User: This site on Protein ElaA mixes greasy side chains, charged groups and exposed backbone. How can one minibinder satisfy them all?

Target: MSLDWTCKHHADLTLKELYALLQLRTEVFVVEQKCPYQEVDGLDLVGDTHHLMAWRDGQLLAYLRLLDPVRHEGQVVIGRVVSSSAARGQGLGHQLMERALQAAERLWLDTPVYLSAQAHLQAYYGRYGFVAVTEVYLEDDIPHIGMRRA

Starting binder: GSKIYGIDLDIEDILEMSPKDFTFYLAYNATPEERKEYLEKYLDAHPDEETYEELKNLMVEYLGKGESVVFANKEDAIKQLLELVEEIANQ

Advisor: It must cover the greasy surfaces while giving buried polar groups partners. All structures and binding outcomes here are computed predictions, not measurements. Each candidate makes replacements in the template, the best binder so far, and is compared with it.

User: In the binder's opening loop, Y5 touches target Q33, and G6 hydrogen-bonds backbone to backbone with target S83. Does Y5S+G6L make the binder stickier?

Advisor: Yes, it is predicted to be stickier, and becomes the template. S5 touches target V81, and L6 pairs with that residue's backbone. The loop may sit better, though neither replacement can take sole credit.

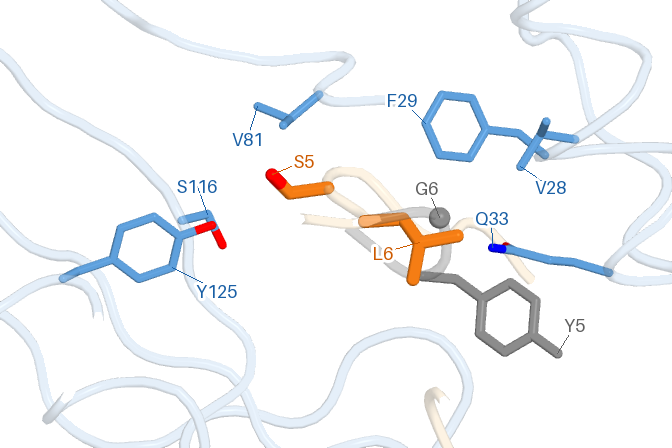
Y5S+G6L near target Q33 and V81, with old side chains gray, new ones orange and target residues blue. Here and below, any dashes link polar atoms that lie close in one sampled model; the text goes by what most predictions agree on, which may be fewer bonds.

User: Binder L6 pairs with target V81, while D13, in the first helix, hydrogen-bonds to target H94, touches Y124 and forms a salt bridge with R127. Does L6H+D13N reduce binding?

Advisor: Yes, predicted binding falls. H6 adds hydrogen bonds to target S83 and R88, but neutral N13 gives up H94 and the salt bridge, possibly outweighing that gain.

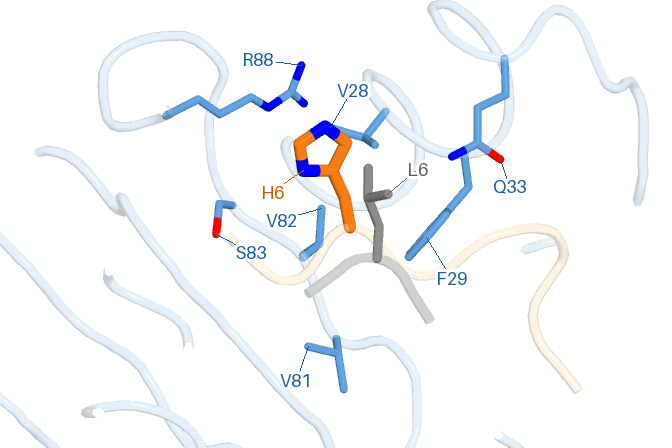
L6H near target V81, S83 and R88.

User: The binder's loop residue I7 nestles among target V81, G93, M97, Y124 and Y125. Y25, in the second helix, touches target H120 and L121. Is I7M+Y25R deleterious?

Advisor: Yes, severely so in the prediction, with no reliable placement of the binder. Reshaping a buried side chain or introducing a charge could each be responsible.

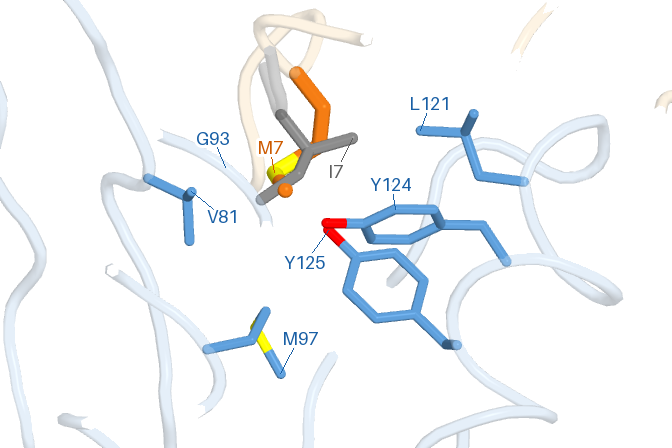
I7M amid target V81, M97, Y124 and Y125.

User: Binder N29, also in the second helix, hydrogen-bonds to target Q118 and H120. Does N29A make the binder stickier?

Advisor: No, it is predicted to be far less sticky, and its position becomes uncertain. Alanine's side chain cannot make those bonds, suggesting that they anchor the helix.

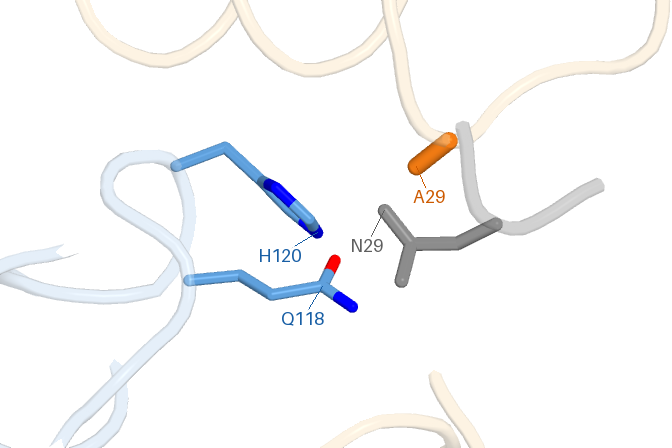
N29A beside target Q118 and H120.

User: Binder S2 grazes target Y37, E139 and D140, and D21 rests against target H120. Does S2F+D21Q reduce binding?

Advisor: Yes, predicted binding drops sharply, leaving no dependable arrangement to inspect. Either the added bulk or the lost charge might explain it.

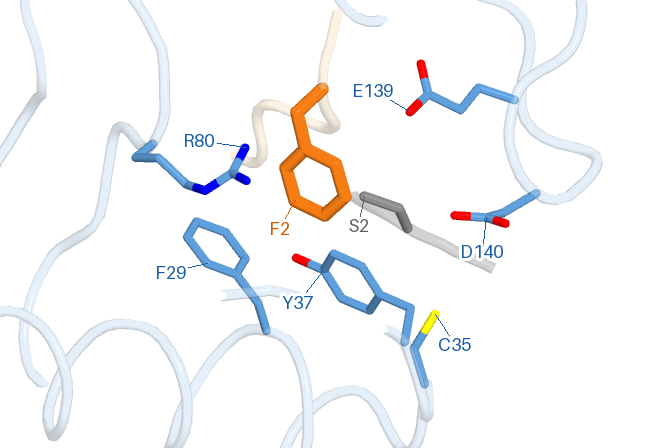
S2F near target Y37, E139 and D140, overlaid on the earlier pose.

User: Binder I7 fills its greasy pocket, and N29 bonds to target Q118 and H120. Is I7Q+N29Q deleterious?

Advisor: Yes, strongly deleterious by prediction, with no trustworthy docking. Glutamine is polar for that pocket and may be too long at 29, but the effects cannot be separated.

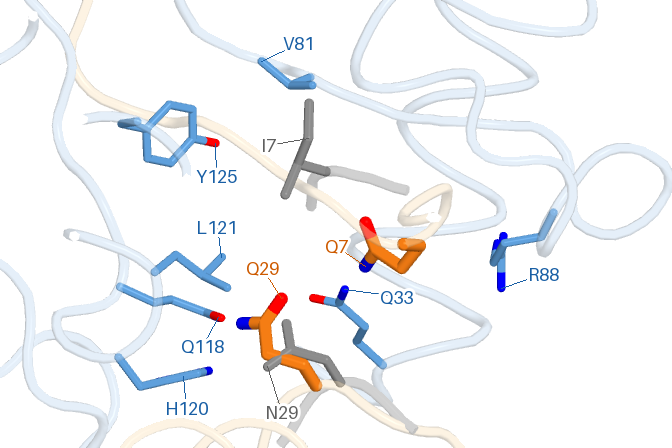
I7Q+N29Q near target V81, Y125, Q118 and H120, overlaid on the earlier pose.

User: Binder L9, in the loop, leans on target Y124. Does L9F make the binder stickier?

Advisor: No, it is predicted to be less sticky. F9 also reaches target L121, but loop contacts rearrange, with S5 leaving target V81 and I7 leaving G93. The ring may displace the loop.

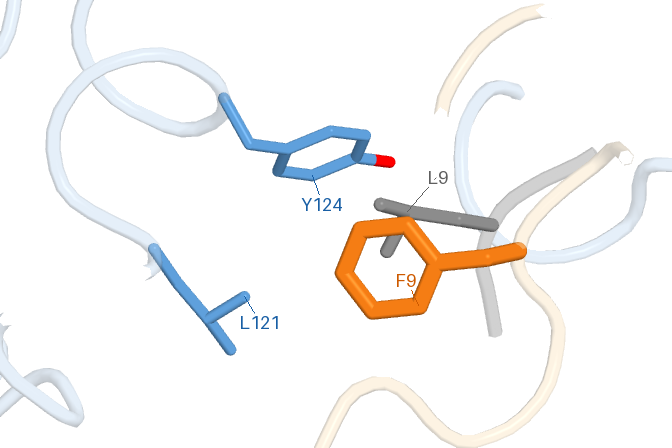
L9F beside target L121 and Y124.

User: Binder D10 only brushes target G91 and H94. Does D10Y reduce binding?

Advisor: Yes, modelled binding weakens. Y10 lies against target Q90, G91 and H94, while I7 loses target M97 and S5 loses V81. The extra surface seems to cost the loop its fit.

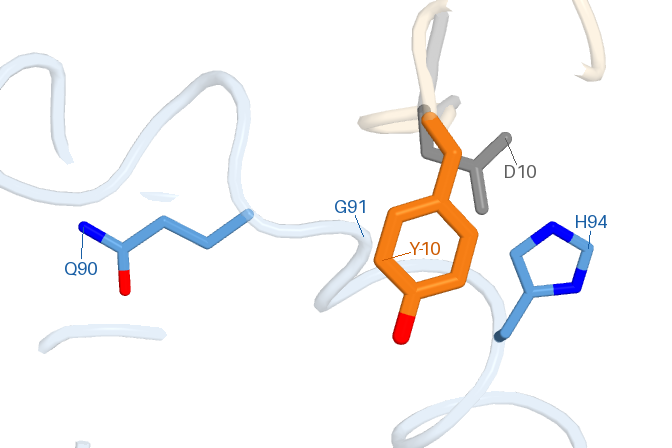
D10Y near target Q90, G91 and H94.

User: Binder D13 engages target H94, Y124 and R127. Is D13H deleterious?

Advisor: Yes, it is predicted to be deleterious. H13 touches Y124 and hydrogen-bonds to R127, but lacks the salt bridge and the H94 bond. As with asparagine, a neutral partner appears insufficient.

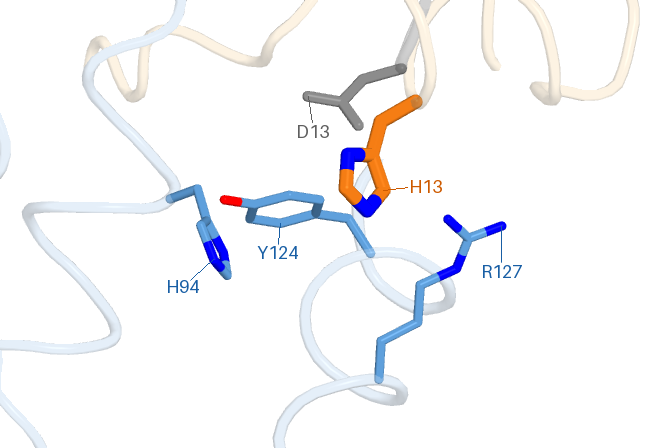
D13H beside target H94, Y124 and R127.

User: Binder S2 skims target Y37, E139 and D140, while N29 bonds to target Q118 and H120. Does S2A+N29L make the binder stickier?

Advisor: No, the prediction is far less sticky, with no credible placement. Leucine, like alanine, cannot supply those bonds, so N29L is the likelier cause.

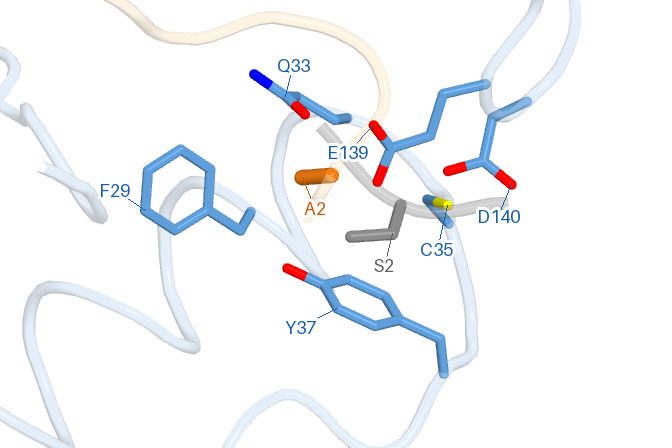
S2A near target Y37, E139 and D140.

User: Binder I4 and L6 pair with the backbone of target R80 and V81, respectively. Does I4N+L6M reduce binding?

Advisor: No, predicted binding holds, and the template is unchanged. Both new side chains touch target F29, while M6 also reaches Q33 and keeps the V81 bond. Flexible, greasy methionine plausibly stands in for leucine.

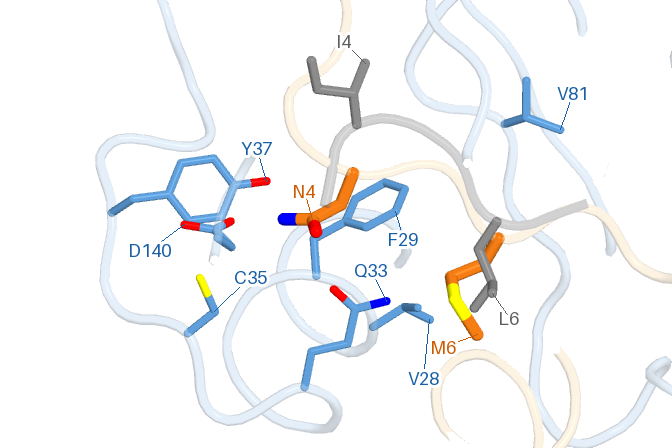
I4N+L6M near target F29, Q33 and V81.

User: Binder I4 meets target R80 through its backbone. Is I4F deleterious?

Advisor: No, it is predicted to be neutral and is not kept. F4 touches target Q33, while binder Y25 loses target L121. Position 4 seems to tolerate quite different side chains.

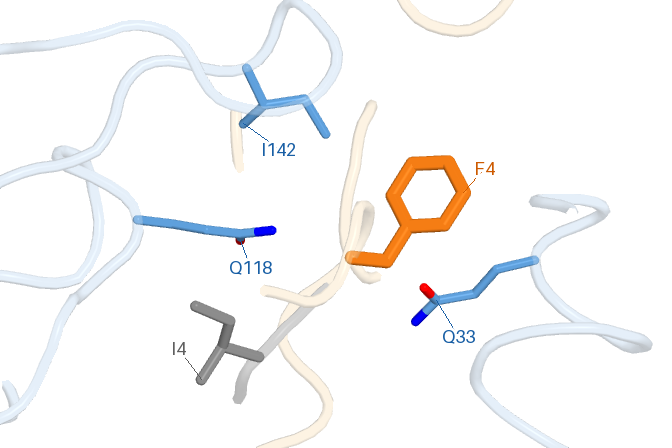
I4F near target Q33, Q118 and I142.

User: Binder D13 lies against target Y124, with H94 and R127 as polar partners. Does D13L make the binder stickier?

Advisor: No, it is expected to be less sticky. L13 retains only Y124. Asparagine, histidine and leucine all lack the negative charge, which points to its importance.

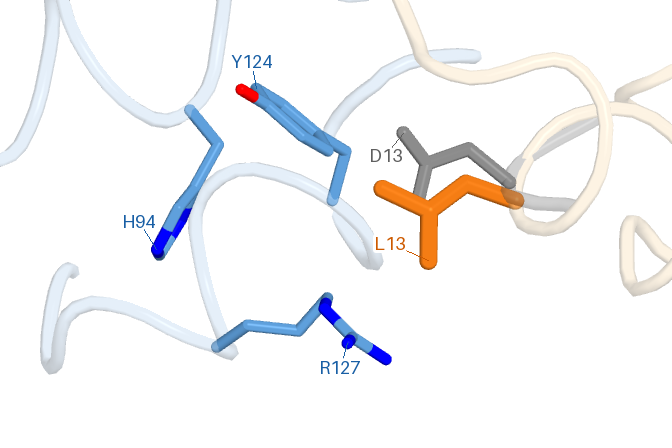
D13L beside target H94, Y124 and R127.

User: Binder K3, in the loop, touches target Q33. Does K3E reduce binding?

Advisor: No, it increases predicted binding, and this candidate becomes the template. E3 forms salt bridges with target R65 and R80 and touches V77 and G79. Those arginines probably outweigh repulsion from nearby target D41. Binder S2 and S5 also gain hydrogen bonds to target R80 and V81.

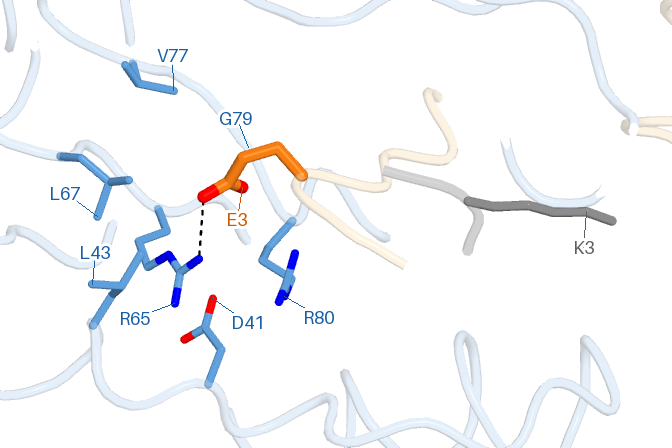
K3E near target D41, R65 and R80.

User: Binder L6 now rests on target F29 and Q33 while pairing with V81. Is L6T deleterious?

Advisor: Yes, the prediction finds it deleterious. T6 makes only glancing contact, and S5 loses its bonds to the backbone of target R80 and V81. Threonine may be too short and polar to steady the loop.

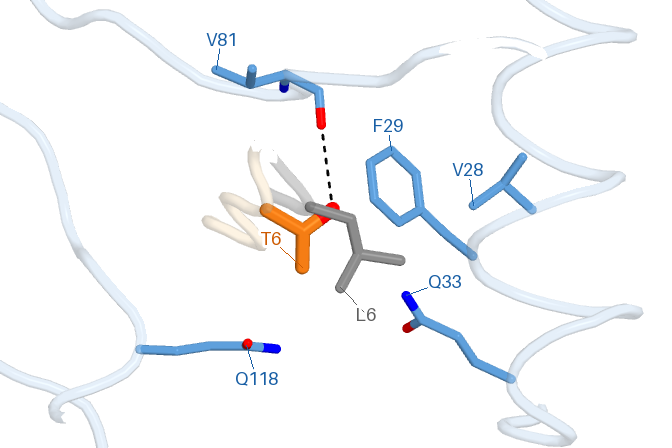
L6T near target F29, Q33 and V81.

User: Binder F24, in the second helix, lies against target H120. Does F24M make the binder stickier?

Advisor: Yes, it is predicted to be stickier, and becomes the template. M24 keeps H120, while binder Y28 gains target P143 and Y25 loses L121. Flexible methionine may let the helix settle differently, though the contacts do not clearly explain the gain.

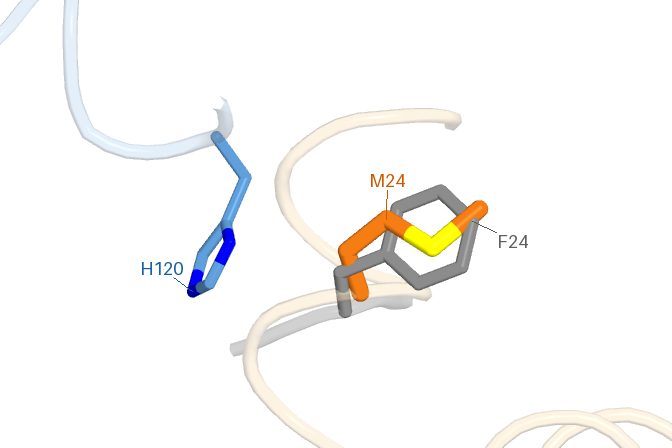
F24M beside target H120.

User: Binder Y28, on the same helix, covers target H120, I142 and P143. Does Y28E reduce binding?

Advisor: Yes, predicted binding falls steeply. E28 keeps H120 and I142 but loses P143. A charged group probably suits this largely nonpolar patch poorly, especially with acidic target D141 nearby.

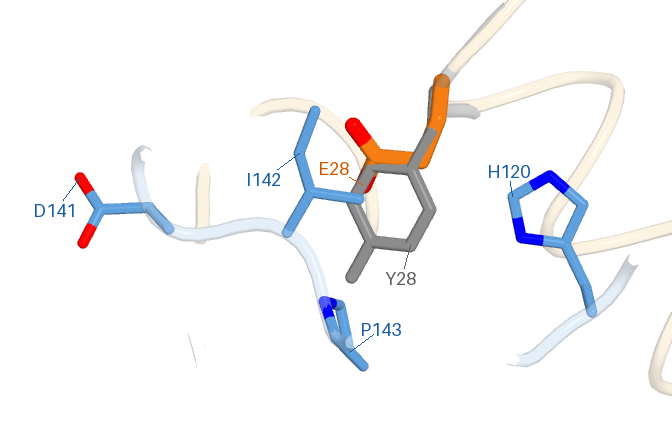
Y28E near target H120, D141, I142 and P143.

User: Binder L6 contacts target F29 and Q33 and the backbone of V81. Is L6Q deleterious?

Advisor: Yes, it is predicted to be highly deleterious. Q6 keeps the V81 bond but shifts to target V28, and binder I4 and S5 lose their hydrogen bonds to the target backbone. Greasy contact at 6 apparently helps hold the loop in register.

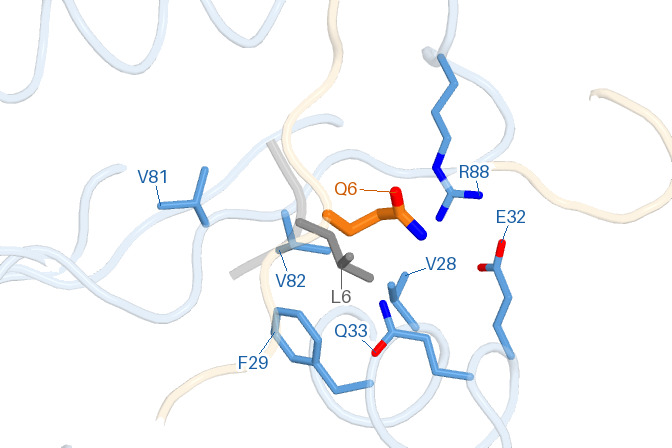
L6Q near target V28, F29, Q33 and V81.

User: Which design comes out best?

Advisor: The template carrying K3E+Y5S+G6L+F24M, predicted to bind far better than the starting binder.

Final binder: GSEISLIDLDIEDILEMSPKDFTMYLAYNATPEERKEYLEKYLDAHPDEETYEELKNLMVEYLGKGESVVFANKEDAIKQLLELVEEIANQ

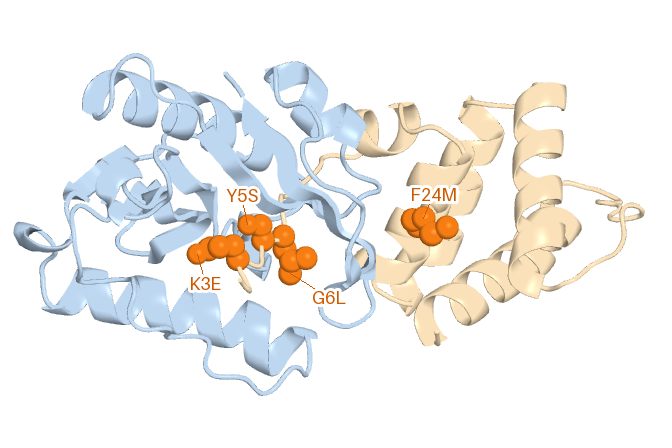
The final complex, with the target pale blue, the binder pale orange and side chains that differ from the start as orange spheres.

User: What does this target want from a binder?

Advisor: The predictions favor a loop running along the backbone of target R80 and V81, with glutamate at binder position 3 facing target R65 and R80. Position 4 is permissive. Serine at 5 bonds to that backbone, and 6 prefers leucine, or perhaps methionine, against target F29. Isoleucine at 7 fills the greasy pocket, although it is never replaced alone.

In the helices, the predictions favor aspartate at binder position 13 for target H94 and R127, methionine at 24 beside H120, tyrosine at 28 over I142 and P143, and asparagine at 29 for Q118 and H120. They argue against polar side chains at 6, aromatic bulk at 9 or 10, losing the charge at 13, an acid at 28 and disturbing the hydrogen bonds at 29.